Engineer: The target is holo-[acyl-carrier-protein] synthase from Halarsenatibacteraceae: MIIGHGVDIVEIARVENILNRFPDRFMSRVFTEEEKKYCRNQVVPAESFSARLAAKEAVYKALSPEIDILYWQEIEVVCFPEQIGIPKLKLRGETENLEKRLGIKNWHLSLSHEREYAAASVIAEGGD

The starting nanobody, numbered sequentially, is: QVQLVESGGGSVQAGGSLRLSCAASGQDLFGMIAGWFRQAPGKEREGVAALNTLYGTTYYADSVKGRFTVSLDNAKNTVYLQMNSLKPEDTALYYCAAHQGSLASFLFRERNNYWGQGTQVTVSA

Predicted structure:
């Protein structure tokens, strides 16, 4: 059963501008340590940060209207070394509590980026 | 937690200007939706202006577009509402609000916002 879905598109140049103007605030407010570590090691870090930002926004949309607050760091995009290029979602805290209350069993995440934009698509799947 | 304190309200004649300030403490407004609501006597509280502090994008109610401007001073952790060409119908109690979420939730799920106590704006004909 599909419980929710979300999609978000982020302009990479805007994220680059934020990274240049507010690097510490942006990083510490929005991204987990693992996300920062992963994105900083990419050839074009702004693309990876933009994709993660889009993913967090997409999850927020997928949980609407039940979700009230976007806790940025409770929505983590995880990349395992043995599964290069296959991102997964990990939810924590109040966002995880909501996930459980809604009966969500699985998340399906897809990320893409091209020159100007990064995009994320998520599907929240329950039992049955 | 975020604590919000408004200032800058007062009385002005129609056509005049006022600038409201909302100083935030306890938490940085960066990454939040921050903005202003108003409530005239006998009316429902309405969203006036909001700023997505991460992207810098803005929202304005149709009744104030072109006259009001919302802005953020990151160094002072303060959101402003510049109100120009004021009309008697702008008379209301003005509230600062902040929300860590979407603009839609900020505007329509107001209960989850952080709120100031309000500052009165009175516009005489």
């Amino acid at each position: 059963m599909i419980i929710g879905h979300g999609v978000d598109i982020v302009e990479i140049a805007r994220v680059e501008n934020i990274l240049n103007r507010f690097p510490d605030r942006f990083m510490s407010r929005v991204f987990t340590e693992e996300e920062k570590k992963y994105c900083r090691n990419q050839v074009v870090p702004a693309e990876s940060f933009s994709a993660r930002l889009a993913a967090k926004e997409a999850v927020y949309k997928a949980l609407s209207p039940e979700i009230d607050i976007l806790y940025w760091q409770e929505i983590e995009v995880v990349c395992f070394p043995e599964q290069i290029g296959i991102p997964k979602l990990k939810l924590r805290g109040e966002t995880e509590n909501l996930e459980k209350r809604l009966g969500i069993k699985n998340w399906h995440l897809s990320l893409s980026h091209e020159r100007e934009y990064a995009a994320a698509s998520v599907i929240a799947e329950g039992g049955d | 937690q975020v604590q919000l304190v408004e200032s800058g309200g007062g009385s002005v004649q129609a056509g005049g200007s006022l600038r409201l300030s909302c100083a935030a403490s306890g938490q940085d407004l960066f990454g939040m939706i921050a903005g202003w609501f108003r409530q005239a006597p006998g009316k429902e509280r309405e969203g006036v202006a909001a700023l997505n502090t991460l992207y810098g994008t803005t929202y304005y109610a149709d009744s104030v577009k072109g006259r009001f401007t919302v802005s953020l001073d990151n160094a002072k952790n303060t959101v402003y509402l510049q109100m120009n060409s004021l009309k008697p119908e702008d008379t209301a109690l003005y509230y600062c609000a902040a929300h860590q979420g979407s603009l839609a939730s900020f505007l329509f799920r107001e209960r989850n916002n952080y709120w100031g106590q309000g500052t009165q704006v009175t516009v005489s004909a």

Analyst: All structures and binding changes here come from computational predictions, not measurements.

Engineer: The first trial changes binder Gly31 to Leu and Asn112 to Asp. Gly31 in CDR1 grazes target Trp72, and Asn112 in CDR3 hydrogen-bonds to target Asp68. Should we expect improvement?

Analyst: No, expect a decline, with no reliable pose. Asp112 may repel the like-charged Asp68, but this pair cannot separate the two effects.

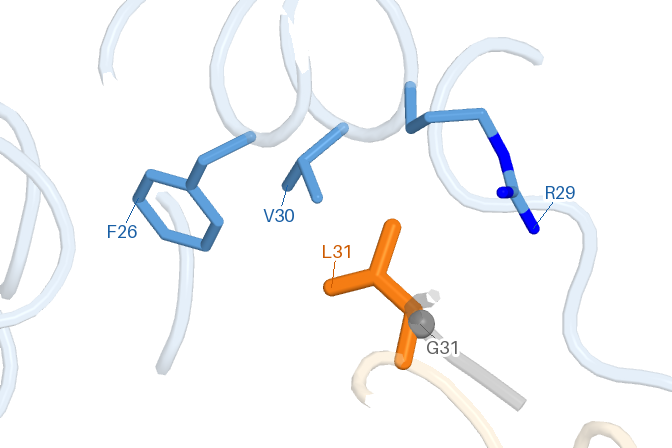
Gly31 to Leu near target Phe26, Arg29 and Val30, with the old side chain gray, the new orange and target residues blue. Each close-up shows one of several predicted models, with close polar atoms joined by dashes; a bond that most other predictions lack is treated as absent in the text.

Engineer: In CDR3, Ser102 hydrogen-bonds to target Tyr60, and Arg109 forms a salt bridge with target Asp68. How would you describe the impact of Ser102 to Asn with Arg109 to Tyr?

Analyst: Negative, most likely. The model finds no dependable pose. Tyrosine cannot supply arginine's positive charge, which may contribute.

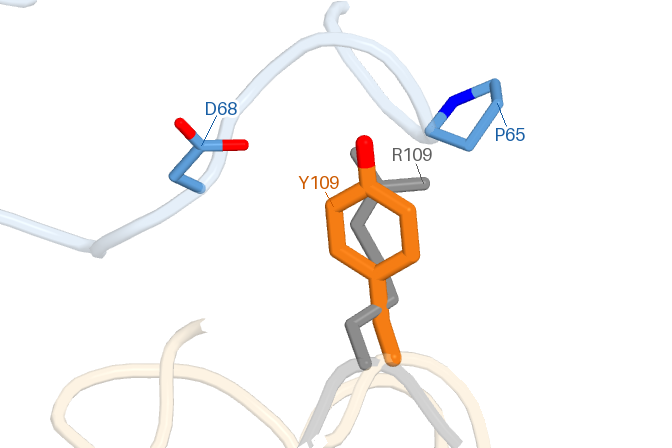
Arg109 to Tyr near target Pro65 and Asp68.

Engineer: Ser105 in CDR3 only brushes target Tyr60 and Asp68. Is Ser105 to His favourable?

Analyst: Yes, it is predicted to be, giving a new best design so far. Histidine rests against Tyr60 and hydrogen-bonds to it and to the target's Ile67 backbone. Its larger polar ring probably spans a gap serine cannot.

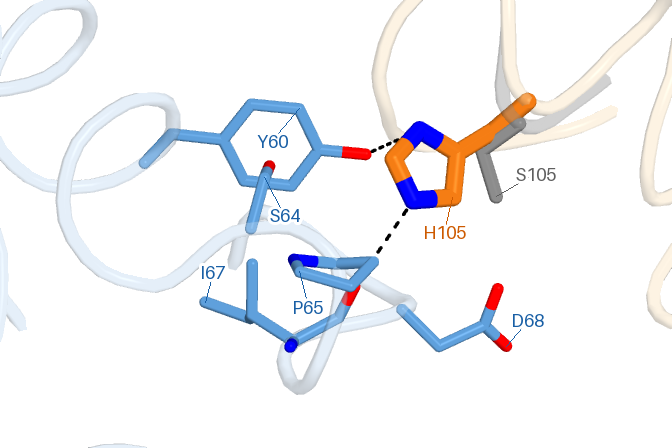
Ser105 to His among target Tyr60, Ile67 and Asp68.

Engineer: In CDR3, Gln100 touches target Ile69 and hydrogen-bonds to the Leu70 backbone, while Asn113 has no lasting contact. Rate Gln100 to Asn with Asn113 to Leu.

Analyst: It hurts, in the prediction. Asn100 keeps those contacts and adds a hydrogen bond to target Arg29, and Leu113 stays uninvolved. However, binder His105 loses Tyr60, which may outweigh the gain.

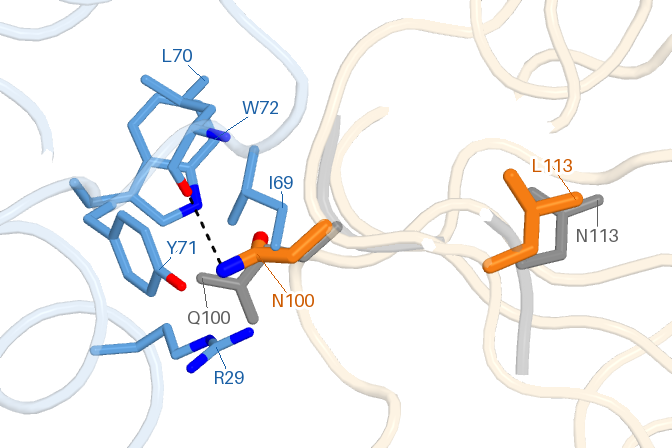
Gln100 to Asn and Asn113 to Leu, with target Arg29, Ile69 and Leu70.

Engineer: Gly31 still grazes target Trp72, and Ser102 lies against target Tyr60. Gly31 to His with Ser102 to Ala: keep or toss?

Analyst: Toss; predicted binding worsens sharply, and no pose is trustworthy. Histidine adds polar bulk and alanine removes a hydroxyl, so either could be responsible.

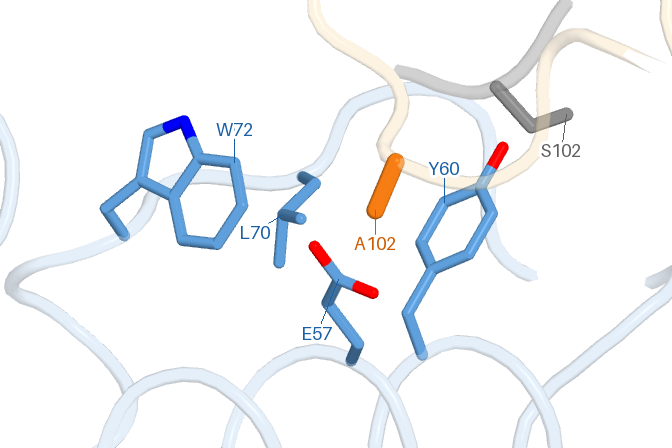
Ser102 to Ala near target Glu57, Tyr60 and Trp72.

Engineer: Phe30 in CDR1 nestles against target Phe22, Arg25 and Phe26. Would skipping Phe30 to Met mean missing a better binder?

Analyst: No, predicted binding falls steeply, without a reliable pose. Methionine is hydrophobic too, but its flexible chain probably cannot replace a flat ring against those aromatics.

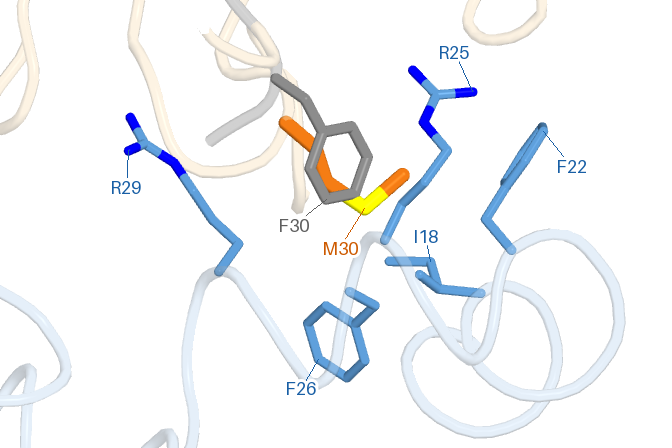
Phe30 to Met beside target Phe22, Arg25 and Phe26.

Engineer: Should we expect improvement from Phe30 to Glu, at that same patch?

Analyst: No, expect a large decline, again with an uncertain pose. Despite the target arginines nearby, putting a charge against phenylalanines is probably costly.

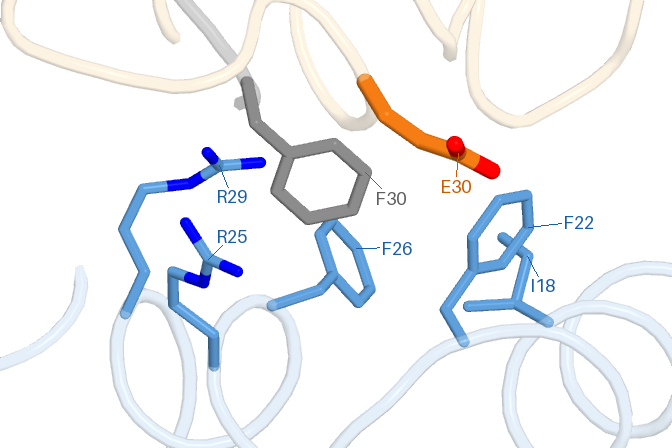
Phe30 to Glu near target Phe22, Phe26, Arg25 and Arg29.

Engineer: What is the impact of Gly31 to Leu with Phe106 to Lys? Gly31 skims target Trp72, and Phe106 in CDR3 has no stable contact.

Analyst: Strongly positive, most likely, and both replacements enter the best design so far. The pose shifts, Leu31 packs against target Arg29 and Val30, and binder Ser102 hydrogen-bonds to target Glu57. Lys106 makes no steady contact. Leucine plausibly fills empty space, though neither replacement is tested alone. Its earlier setback may have come from Asp112.

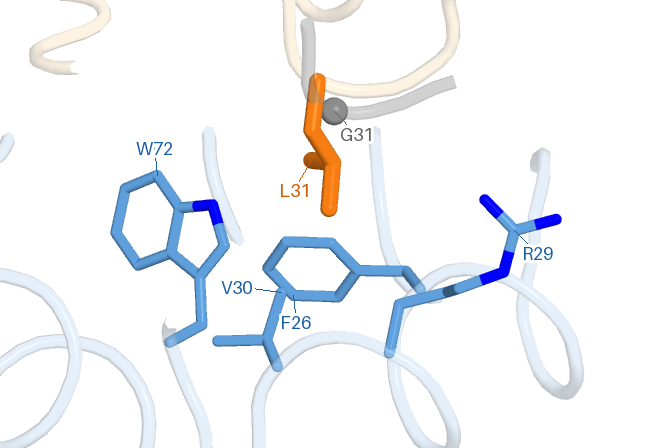
Gly31 to Leu among target Phe26, Arg29, Val30 and Trp72.

Engineer: Tyr55 in CDR2 leans on target Arg14 and Ile18, and Ser102 touches target Glu57 and Tyr60. Is Tyr55 to His with Ser102 to Leu favourable?

Analyst: No, it is predicted to be very unfavourable. His55 hardly reaches Arg14, and in a shifted pose Leu102 meets target Ile18, Leu53 and Trp72. That hydrophobic packing apparently cannot repay the lost tyrosine contacts and Glu57 hydrogen bond.

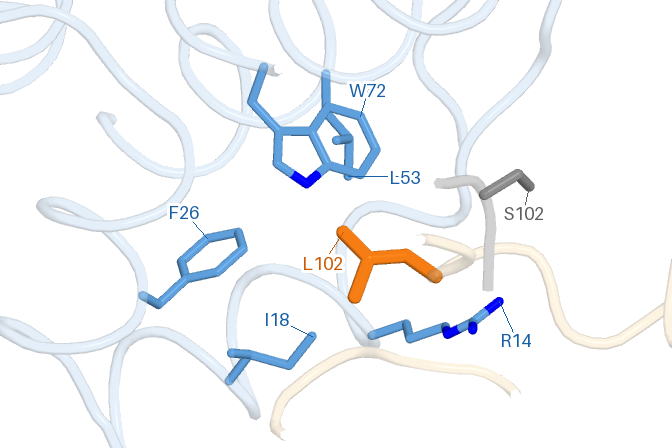
Ser102 to Leu near target Ile18, Leu53 and Trp72, with the old binder laid onto the new pose.

Engineer: Leu54 in CDR2 touches target Ile18 and Phe26, and Arg111 in CDR3 hydrogen-bonds to the target's Pro65 backbone. Does Leu54 to Met with Arg111 to Lys help or hurt?

Analyst: It hurts, by the model. Met54 keeps Ile18 but loses Phe26, and Lys111 merely brushes Pro65 and Asp68. Both replacements are conservative, suggesting that shape matters beyond hydrophobicity or charge.

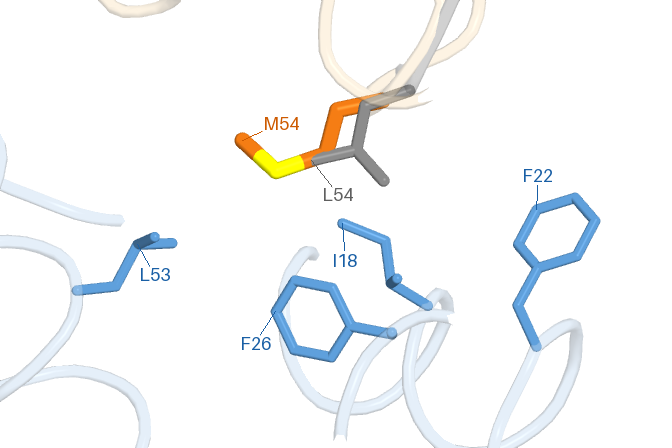
Leu54 to Met near target Ile18 and Phe26.

Engineer: In CDR3, His99 now only grazes target Tyr60, and His105 has no steady contact. His99 to Phe with His105 to Glu: keep or toss?

Analyst: Keep; predicted binding improves, making this the best design so far. Phe99 lies against target Asp68, while Glu105 holds nothing steadily. The pose shifts, bringing binder Leu31 to target Trp72 and binder Tyr55 to target Leu53 and Glu57. The gain may come from this reseating, and neither replacement earns sole credit.

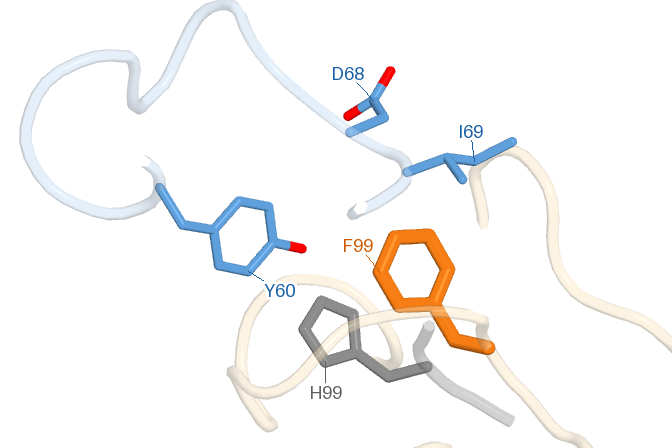
His99 to Phe near target Tyr60, Asp68 and Ile69.

Engineer: Arg109 packs against target Pro65, hydrogen-bonds to its backbone and pairs with Asp68. Would dropping Arg109 to Lys forfeit a better binder?

Analyst: No, predicted binding declines greatly. Lys109 holds none of those contacts, and binder Phe99 and Lys106 also lose Asp68. Arginine's broad, branched tip probably bridges partners in a way charge alone cannot.

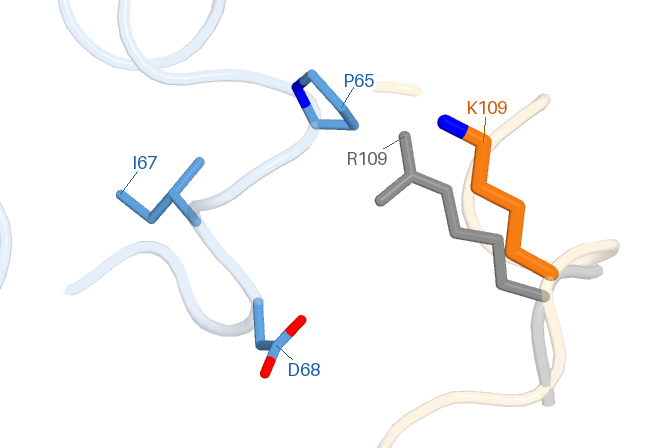
Arg109 to Lys near target Pro65, Ile67 and Asp68.

Engineer: Phe30 sits against target Phe22, Arg25 and Phe26, and Leu103 in CDR3 against target Tyr60 and Lys61. Should Phe30 to Tyr with Leu103 to Phe improve things?

Analyst: No, expect a large decline. Phe103 keeps leucine's partners, but Tyr30 only skims its patch. The added hydroxyl may fit poorly, although the larger ring at 103 could also contribute.

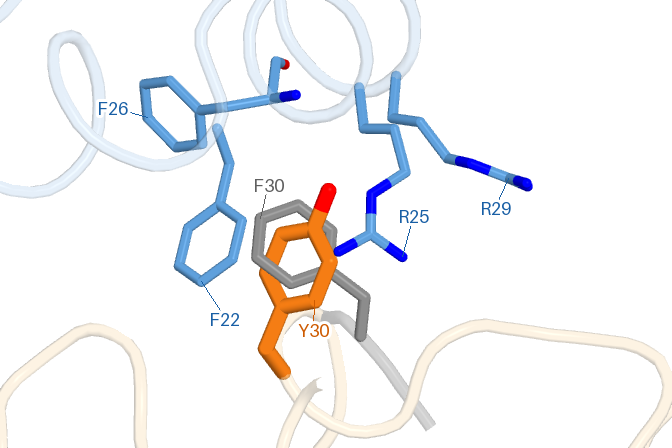
Phe30 to Tyr beside target Phe22, Arg25 and Phe26.

Engineer: Arg111 now forms a salt bridge with target Asp68. How would you describe Arg111 to His?

Analyst: Negative, most likely. His111 makes no lasting contact, and binder Phe99 and Lys106 slip off Asp68. Shorter and mostly neutral, histidine probably cannot sustain the charge pairing.

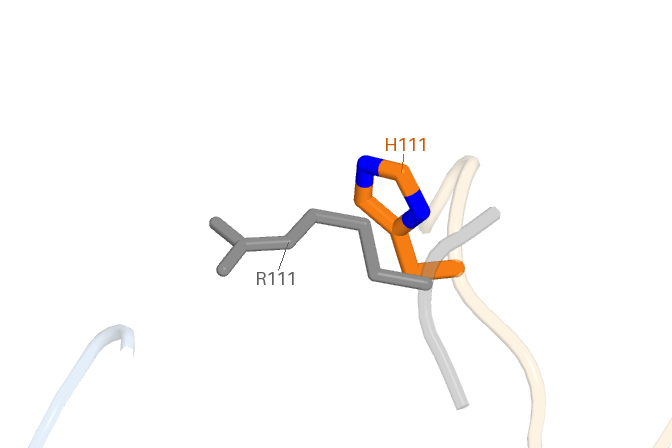
Arg111 to His, with the old binder laid onto the new pose and no target residue close enough to draw.

Engineer: Lys106 now lies along target Tyr60, Ile67 and Asp68, hydrogen-bonding to Ser64 and the Ile67 backbone. Asn112 touches target Ile69. Is Lys106 to Gln with Asn112 to Tyr favourable?

Analyst: No, the prediction is strongly unfavourable. The pose shifts and neither new residue keeps a stable contact. Glutamine lacks lysine's reach and charge, and tyrosine may be too bulky.

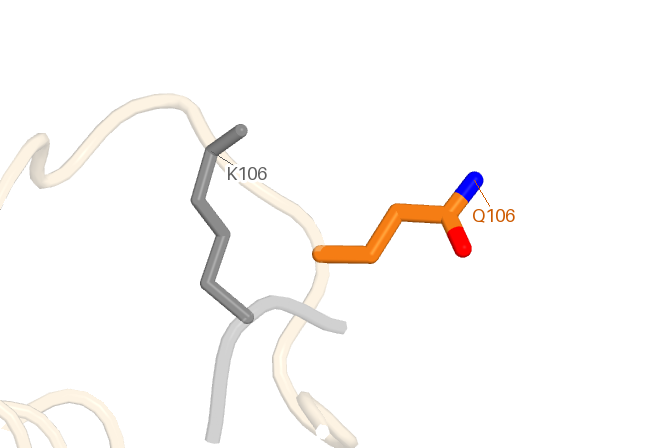
Lys106 to Gln, with the old binder laid onto the new pose and no target residue near enough to show.

Engineer: Ser102 hydrogen-bonds to target Glu57 and touches Trp72. How do you rate Ser102 to Ile?

Analyst: It hurts badly, in the prediction. Isoleucine packs against target Glu57, Tyr60, Leu70 and Trp72, but cannot hydrogen-bond through its side chain. Covering Glu57 without a polar partner probably costs more than the packing gains.

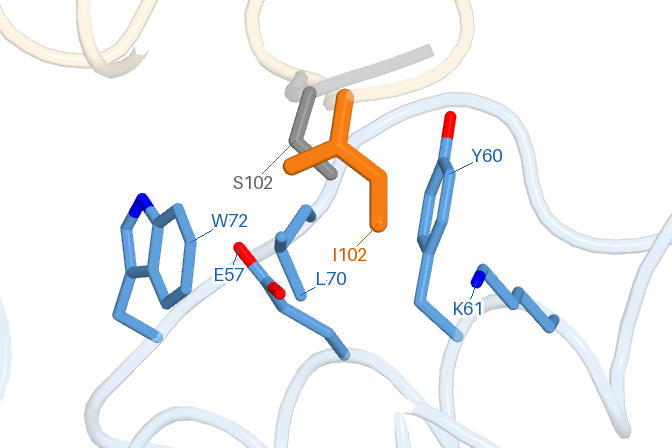
Ser102 to Ile among target Glu57, Tyr60, Leu70 and Trp72.

Engineer: Gln100 and Asn112 both touch target Ile69, and Gln100 pairs backbone to backbone with target Leu70. Gln100 to Met with Asn112 to Val: keep or toss?

Analyst: Toss; predicted binding is much worse. Met100 preserves its contacts, but Val112 loses Ile69, and binder Tyr55, Phe99 and Ser102 each shed packing. The contacts don't reveal which replacement causes this wider loosening.

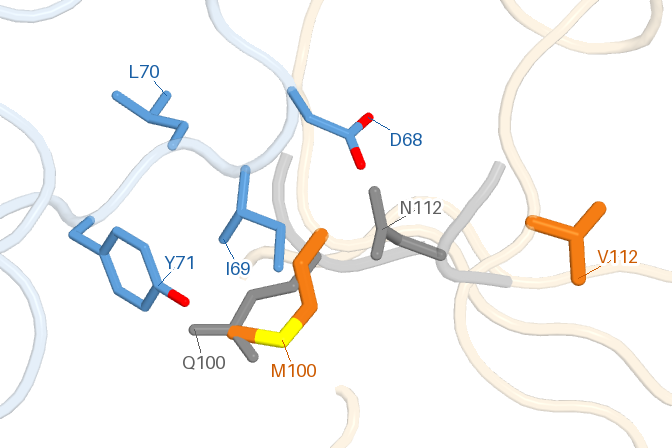
Gln100 to Met and Asn112 to Val near target Asp68, Ile69 and Leu70.

Engineer: Phe30 contacts target Phe22, Arg25 and Phe26. Tyr55 touches target Arg14 and Leu53 and hydrogen-bonds to Glu57. Would skipping Phe30 to Ile with Tyr55 to Asp mean missing a better binder?

Analyst: No, predicted binding drops sharply. Ile30 retains only Phe22, and Asp55 scarcely reaches Arg14. Both probably cover too little surface, and aspartate may also be repelled by Glu57.

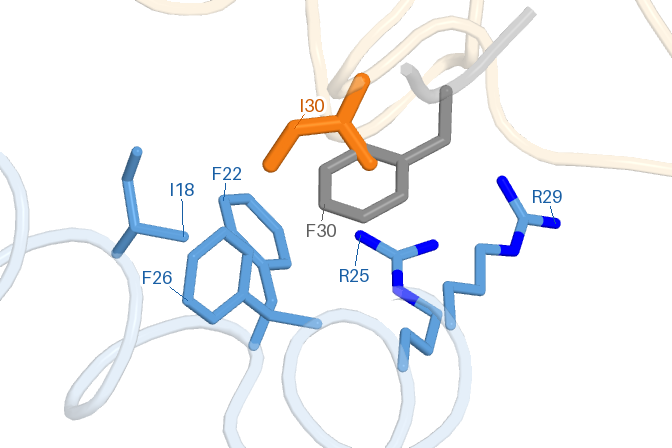
Phe30 to Ile near target Phe22, Arg25 and Phe26.

Engineer: Which design comes out best overall?

Analyst: The one carrying Gly31 to Leu, His99 to Phe, Ser105 to Glu (by way of His) and Phe106 to Lys. It has a confidently modelled interface and is predicted to bind far better than the start: QVQLVESGGGSVQAGGSLRLSCAASGQDLFLMIAGWFRQAPGKEREGVAALNTLYGTTYYADSVKGRFTVSLDNAKNTVYLQMNSLKPEDTALYYCAAFQGSLAEKLFRERNNYWGQGTQVTVSA

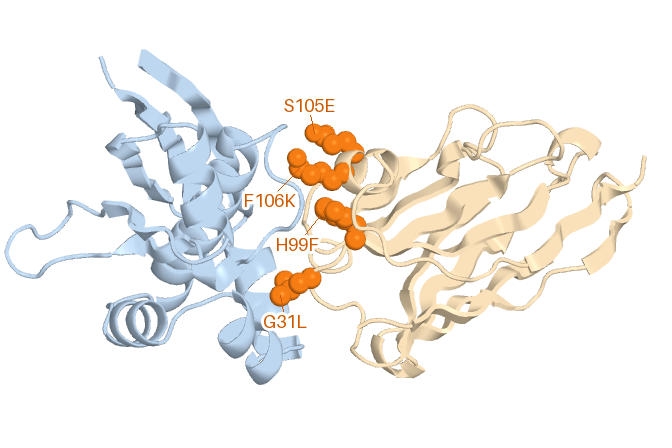
The final complex, with the target pale blue, the binder pale orange and side chains that differ from the start as orange spheres.

Engineer: What does this target want from a binder?

Analyst: On the target's helices, the predictions favor close hydrophobic packing: binder Phe30 against Phe22 and Phe26, Leu31 against Val30 and Trp72, Leu54 against Ile18 and Phe26, and Leu103 against Tyr60. Target Glu57 appears to want hydroxyl partners, supplied by binder Tyr55 and the small Ser102, while binder Asp28 pairs with target Arg25 and Arg29.

Along the target loop from Ser64 to Leu70, they favor long, positive side chains. Binder Arg109 and Arg111 form salt bridges with Asp68, and Lys106 hydrogen-bonds nearby. Binder Phe99 rests on Asp68, and Gln100 and Asn112 on Ile69.

The predictions argue against replacing Phe30, putting hydrophobic bulk at 102, or shortening either arginine, even with the charge kept. An acid at 112 is also suspect, though it appears only in a pair.